Editing a minibinder against a Bacteroidales DUF1819 domain-containing protein

The starting design is a 63-residue minibinder that lays its second helix across a largely helical surface of the target, a DUF1819 domain-containing protein from Bacteroidales. All structures and binding outcomes here are predictions, with no measured affinities behind them.

Target sequence: MSINDNKVKYDSGINVLGSIPDYVAMLEFICEYTGKNSESEQAFSFRTHKTFNRFLAAIKTSILQFANDDQKSMFLFAINSGDFSVREKLLVLFWQLVYGNTLFAKVTKEVFMKAVYQGRTSLSVIDVLSLLHHIKETEEGELNWSEETLKITASKYLTMLKKMNLAEGKTVKEICHPIITGQLFVYFIRWMVVTCPENRTLENPFVIFGFMDKRSIIERLKKVEYLTLWQINQMGEDVTIDLIDHE

Starting binder: DEFDFSGLDPDYVEKNYSGEAQIAEIRRNIIILKFFHQVFAFEGEDKEARRAAEIIEELENML

The binder's Ile32, Phe35, Phe36, Val39 and Phe40 cover a hydrophobic patch that includes the target's Ile20, Met26, Phe29, Phe52 and Phe55, and Phe3 joins them from the binder's N-terminal loop. Salt bridges flank the patch, from binder Arg28 to target Glu32 and from binder Glu43 to target Arg54. Each round edits the incumbent, the best design so far, and is judged against it.

Round 1. The edit is phenylalanine 35 to leucine, removing a ring that lies against the target's Ile20, Met26, Phe29, Phe52 and Ile59. Predicted affinity hardly moves, and the starting design remains the incumbent. Leucine keeps target Met26 and Phe29 and adds Ala25, while the backbone of binder Asp4 and Ser6 forms hydrogen bonds to target Arg47. A smaller hydrophobe seems adequate, although those new bonds could mask a loss.

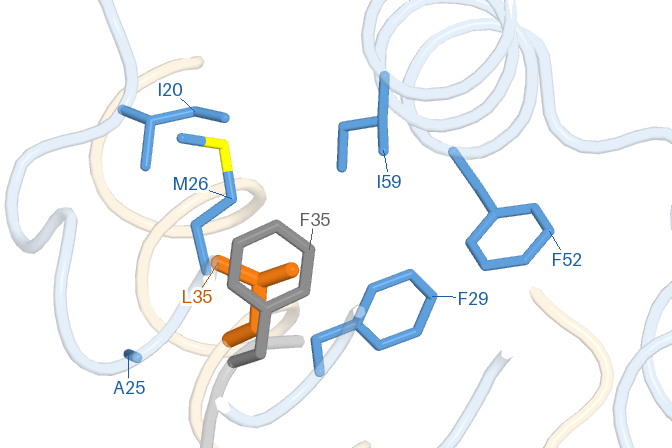
Phenylalanine 35 to leucine, with the old side chain in gray, the new one in orange, and target residues including Ala25, Met26, Phe29 and Phe52 in blue. These views use one predicted model apiece and draw its polar contacts as dashes; the text follows the consensus of the predictions, so the two can differ.

Round 2. In the binder's third helix, which here only grazes target His49, the edit is glutamate 48 to aspartate. The change is computed to be neutral and is set aside. The shorter acid hydrogen-bonds to His49, and binder Asp4 gains a salt bridge to target Arg47, but binder Phe35 loses target Phe52. Polar contacts at a rim compete with water, which may be why they bring no net gain.

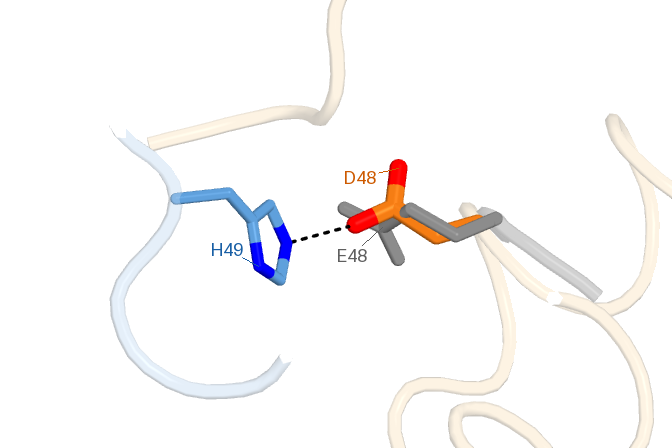
Glutamate 48 to aspartate, beside target His49.

Round 3. Two edits come together, glutamate 2 to methionine and phenylalanine 35 to tryptophan. The glutamate brushes target Thr48 and His49, while the phenylalanine sits among target Ile20, Met26, Phe29, Phe52 and Ile59. The variant is a poorer predicted binder and is dropped. Its placement on the target is too uncertain to assign contacts. An indole may be too bulky for a site that accepts leucine and phenylalanine, but the methionine could also be responsible.

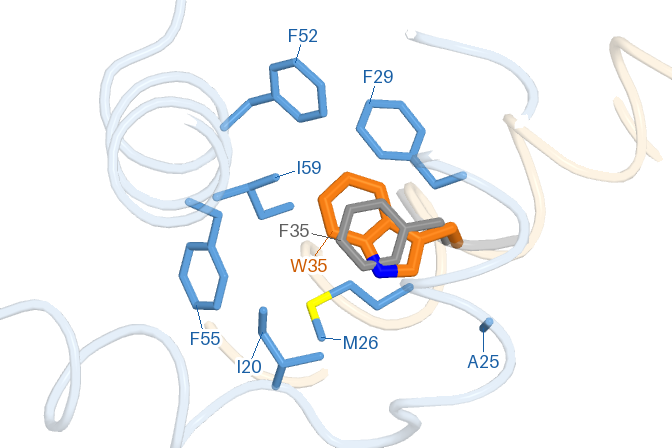
Phenylalanine 35 to tryptophan, with target residues including Ile20, Met26, Phe29, Phe52 and Ile59.

Round 4. Phenylalanine 3 to tyrosine adds a hydroxyl to the loop ring that rests on target His49 and Phe52. Predicted affinity stays about level, so the incumbent stands. The tyrosine makes no consistent contact with the target, which suggests that this design depends little on anchoring the loop there.

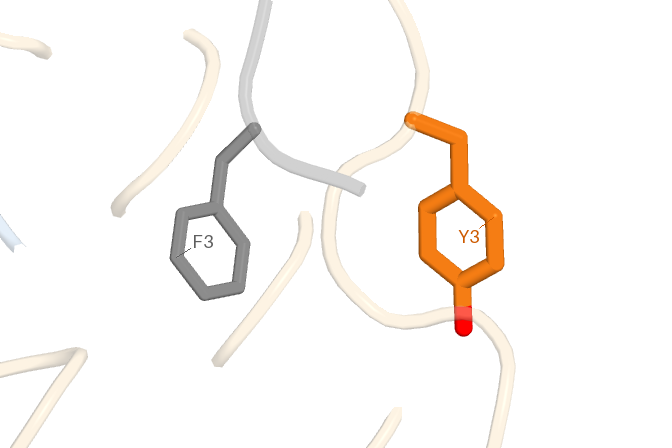
Phenylalanine 3 to tyrosine, with the old binder laid onto the new pose and no target residue near enough to draw.

Round 5. Isoleucine 31 to valine shortens a helix 2 side chain lying against target Glu28 and Glu32. The edit is computed to make little difference and is not kept. Valine reaches both glutamates, so the extra carbon appears dispensable. Elsewhere, binder Leu8 settles against target Phe44 and binder Arg28 against target Lys36.

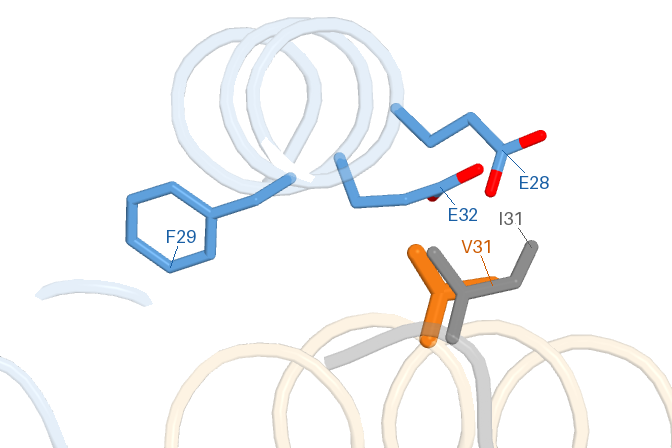
Isoleucine 31 to valine, with target Glu28, Phe29 and Glu32.

Round 6. This round pairs phenylalanine 3 to histidine with glutamate 45 to histidine. The ring contacts target His49 and Phe52, and the glutamate, in the loop after helix 2, leans on target Thr51 and hydrogen-bonds to it. The pair is a comparable predicted binder and goes no further. Binder His3 only skims target His49, whereas binder His45 contacts that histidine and preserves the bond to Thr51. Position 45 may therefore need a hydrogen-bonding group more than a charge.

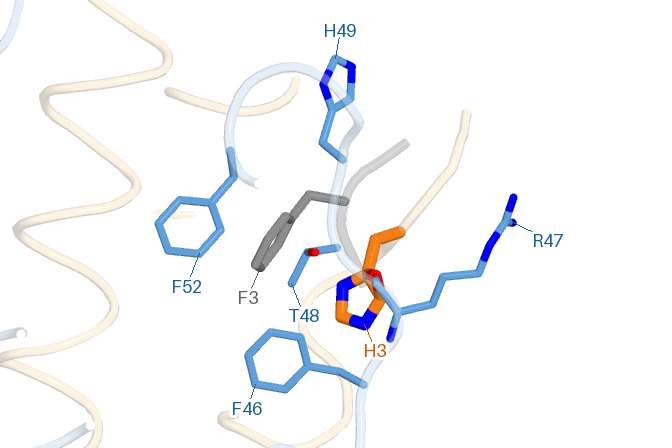
Phenylalanine 3 to histidine, with target residues including Thr48, His49 and Phe52.

Round 7. Leucine 8 to phenylalanine enlarges a loop residue in marginal contact with target Phe44. Predicted affinity is essentially unchanged, and the incumbent keeps its leucine. The ring merely grazes target Ala43, presumably burying too little surface to matter.

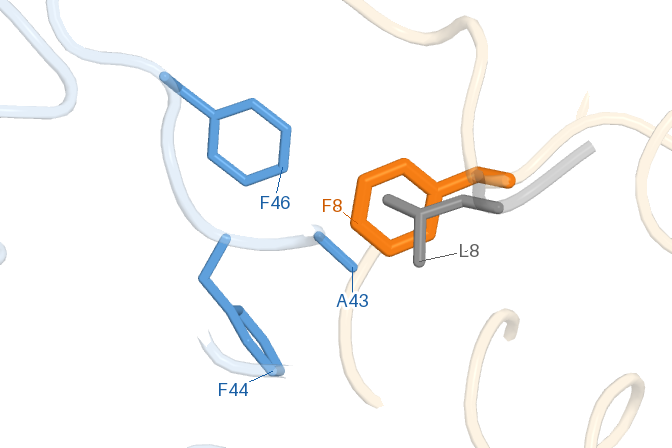
Leucine 8 to phenylalanine, near target Ala43, Phe44 and Phe46.

Round 8. The edits are isoleucine 32 to valine and glutamate 43 to asparagine. The isoleucine spans target Phe29, Glu32 and Phe44, and the glutamate lies on target Thr51 and Phe55 while pairing with Arg54. Together they are computed to be neutral, and neither is adopted. Valine retains only Phe29, asparagine only Phe55, and binder Phe35 loses target Phe52. The contacts do not explain this tolerance, but the salt bridge appears not to be essential.

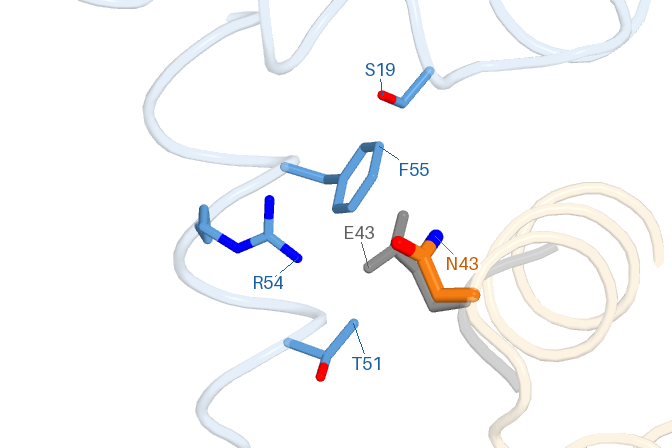
Glutamate 43 to asparagine, with target Ser19, Thr51, Arg54 and Phe55.

Round 9. Valine 39 to isoleucine adds one carbon to a helix 2 residue resting on target Phe55. Predicted affinity increases, and this variant becomes the incumbent. Isoleucine has the same main partner, so the likely explanation is a snugger fit against the aromatic ring, with a little more nonpolar surface hidden from water.

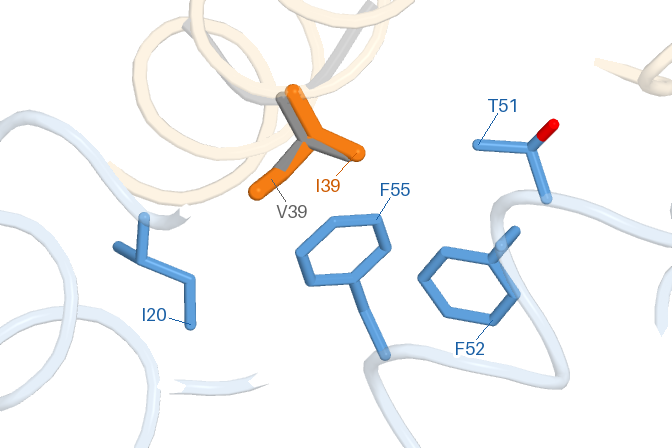
Valine 39 to isoleucine, among target Ile20, Thr51, Phe52 and Phe55.

Round 10. Serine 6 to glutamate and tyrosine 17 to aspartate alter two loop positions that have no regular partner on the target. The result is an equivalent predicted binder, which is not retained. Neither acid finds a partner, so the added charge probably just faces solvent.

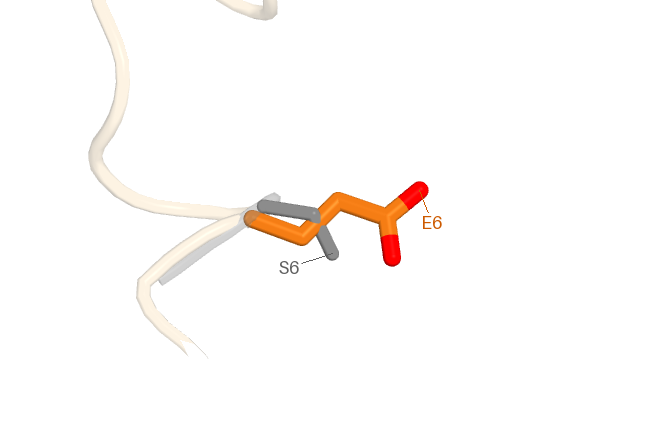
Serine 6 to glutamate, with no target residue within drawing range.

Round 11. Arginine 28 to tyrosine is combined with glutamate 48 to histidine. The arginine forms a salt bridge with target Glu32 and also lies against the like-charged Lys36, while the glutamate is in slight contact with target His49. The combination is computed to be unfavorable and is discarded. No reliable binding geometry emerges. Losing the charge pair at this end of helix 2 is a plausible cause, though the effect of the histidine cannot be separated from it.

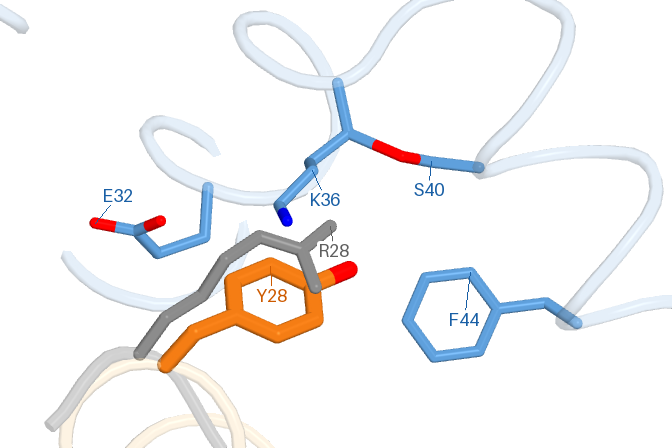
Arginine 28 to tyrosine, with target Glu32, Lys36, Ser40 and Phe44.

Round 12. Isoleucine 31 to valine returns alongside glutamate 43 to valine. The isoleucine contacts target Glu28 and Glu32, and the glutamate contacts target Thr51 and Phe55 and bridges to Arg54. Predicted affinity decreases, leaving the incumbent in place. Both valines preserve the packing, but the salt bridge goes, as does the hydrogen bond from binder Glu45 to target Thr51. Round 5 points suspicion toward position 43. Since asparagine was tolerated without the bridge, the trouble may be valine's lack of polarity or its branched shape, which is less comfortable in a helix.

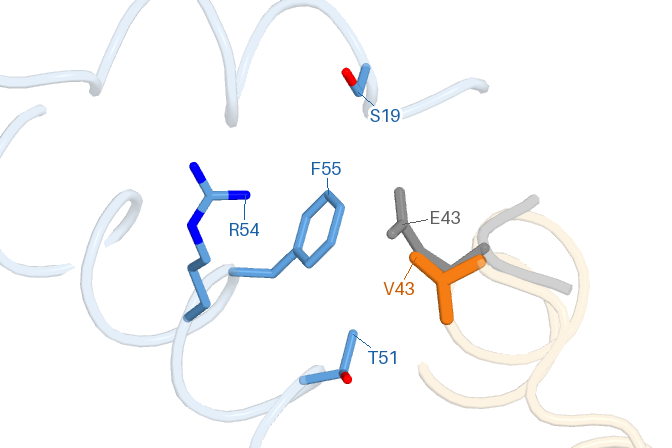
Glutamate 43 to valine, with target Ser19, Thr51, Arg54 and Phe55.

Round 13. Leucine 8 to phenylalanine is tried on the Ile39 incumbent, where the leucine has no persistent target contact. The edit is computed to be neutral and is left behind. This time the ring lies against target Arg47, and its change of partner hints at a loop with no single preferred seat.

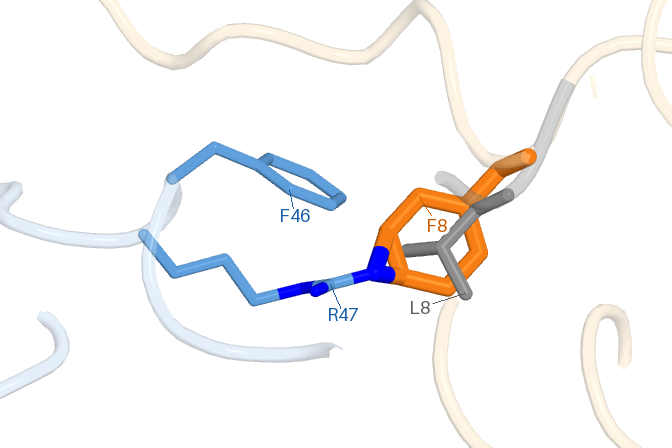
Leucine 8 to phenylalanine, near target Phe46 and Arg47.

Round 14. Isoleucine 31 to valine is now made alone, again opposite target Glu28 and Glu32. Predicted affinity holds steady, and the isoleucine stays. Valine keeps both contacts. Because this is the same incumbent as in round 12, the loss there is more convincingly tied to Val43, alone or in combination.

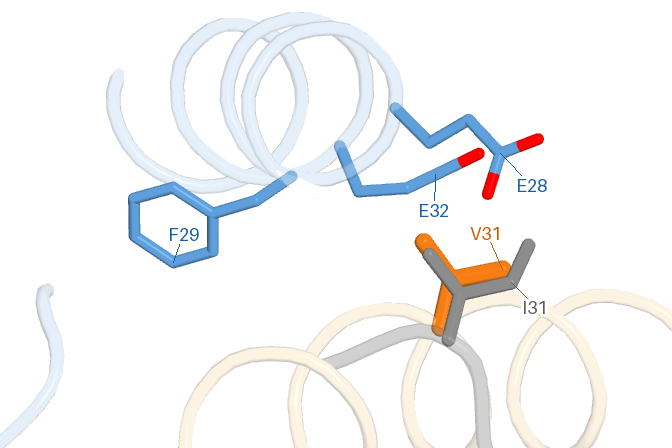
Isoleucine 31 to valine in the Ile39 design, with target Glu28, Phe29 and Glu32.

Round 15. Phenylalanine 42 to glutamate puts an acid near the end of helix 2, in place of a ring lying on target Ser19 and Pro21. Predicted affinity increases sharply, and the variant takes over as incumbent. Glutamate keeps only Pro21, and binder Ile32 loses target Phe44, so the contacts do not account for the gain. This edge may be too exposed to suit a large hydrophobe. Target Lys156 is nearby and might favor an acid, but no salt bridge is seen.

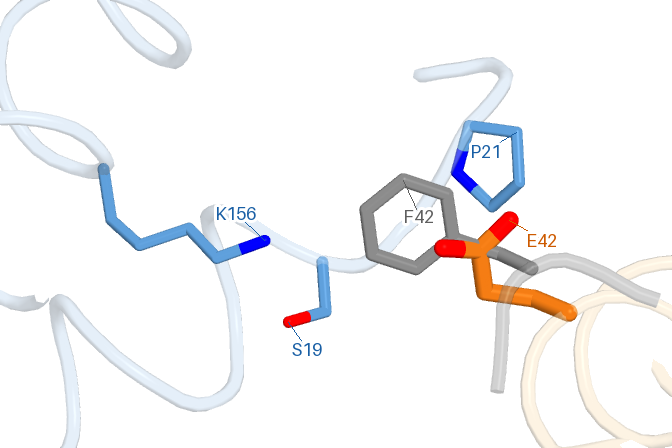
Phenylalanine 42 to glutamate, with target Ser19, Pro21 and Lys156.

Round 16. The edits are glutamine 38 to leucine and isoleucine 39 to valine. The glutamine lies on target Pro21 and Asp22 and hydrogen-bonds to the Asp22 backbone, while the isoleucine now touches target Ile20 and Phe55. The variant is a similar predicted binder, and the incumbent is unchanged. Leucine keeps the packing without the hydrogen bond, and valine contacts target Phe52 and Phe55. Either the leucine offsets the reversal of round 9, or isoleucine matters less in this background.

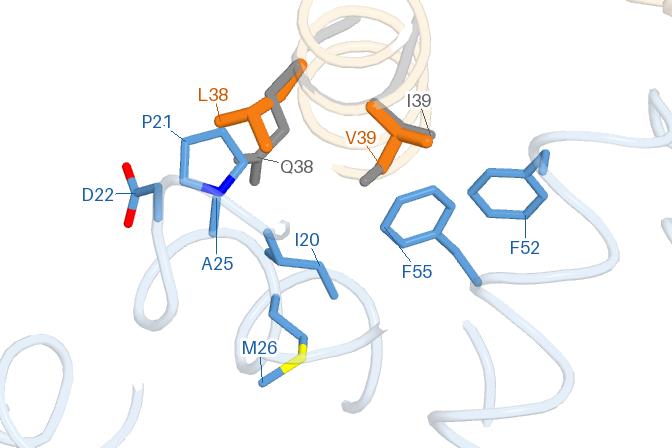
Glutamine 38 to leucine and isoleucine 39 to valine, with target residues including Ile20, Pro21, Asp22, Phe52 and Phe55.

Round 17. Aspartate 4 to glutamine removes a charge from a loop position that just reaches target Phe46. Predicted affinity is much the same, so the edit is passed over. Glutamine brushes target Ser45 and Phe46. Binder Phe5 gains target Phe46, and binder Arg28 and Ile32 gain target Phe44, but these peripheral contacts seem to add little.

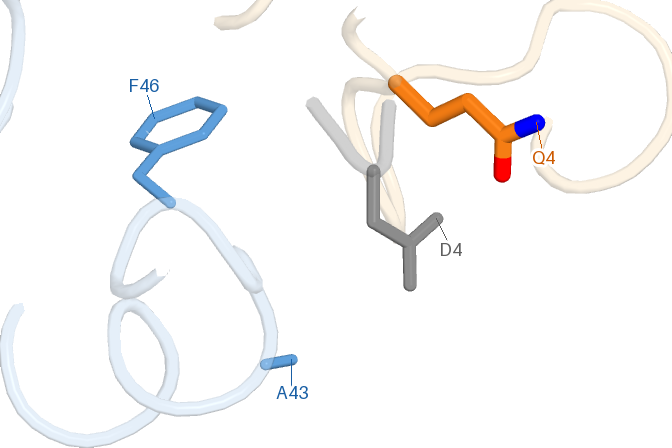
Aspartate 4 to glutamine, near target Ala43 and Phe46.

Round 18. Leucine 8 to phenylalanine is paired with phenylalanine 36 to valine. The leucine has no lasting target contact, and the helix 2 ring lies against target Phe29 and Phe52. The pair is computed to be strongly favorable and becomes the incumbent. Valine keeps only Phe52, while binder Phe8 and Ile32 both engage target Phe44, and binder Glu45 reaches target His49. Trimming position 36 may let the loop and helix close around Phe44. Phe8 alone was neutral in earlier designs, but Val36 is never tested alone, so the credit belongs to the pair.

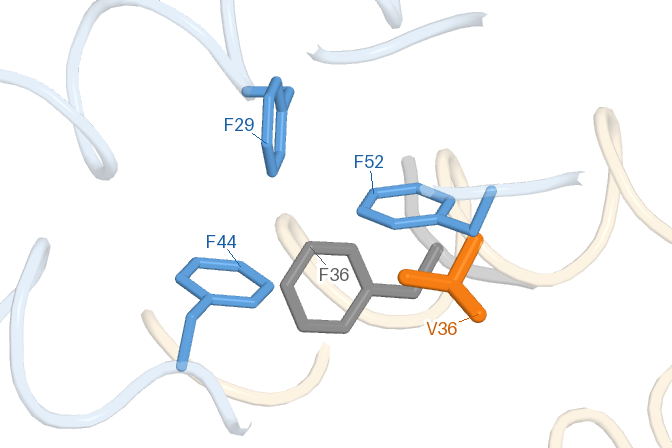
Phenylalanine 36 to valine, with target Phe29, Phe44 and Phe52.

The best design overall is the round 18 incumbent, a far better predicted binder than the start, with a confidently modelled interface. It carries Phe8, Val36, Ile39 and Glu42.

Final binder: DEFDFSGFDPDYVEKNYSGEAQIAEIRRNIIILKFVHQIFAEEGEDKEARRAAEIIEELENML

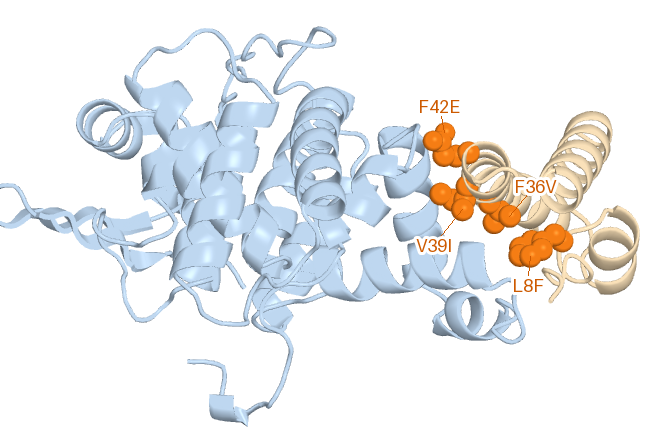
The whole final complex, with the target in pale blue, the binder in pale orange and the side chains that differ from the start as orange spheres.

The predictions favor a helix that covers the target's aromatic patch with carefully sized hydrophobes. On the binder, that means Ile32 against target Phe29 and Phe44, phenylalanine or leucine at 35 against target Met26 and Phe29, and Ile39 against target Phe55, though valine serves there alongside Leu38. Binder Phe40, never varied, covers target His49 and Phe52. A small hydrophobe at 36 is favored together with a ring at 8 that reaches target Phe44.

At the edges, the predictions favor polar binder residues: glutamate over phenylalanine at 42, a polar side chain at 43 near target Arg54, and a hydrogen-bonding group at 45 for target Thr51. Arg28 is worth keeping opposite target Glu32. Valine at 43 is best avoided, as are the pairs Met2 with Trp35 and Tyr28 with His48. Extra rim contacts alone bring little predicted benefit.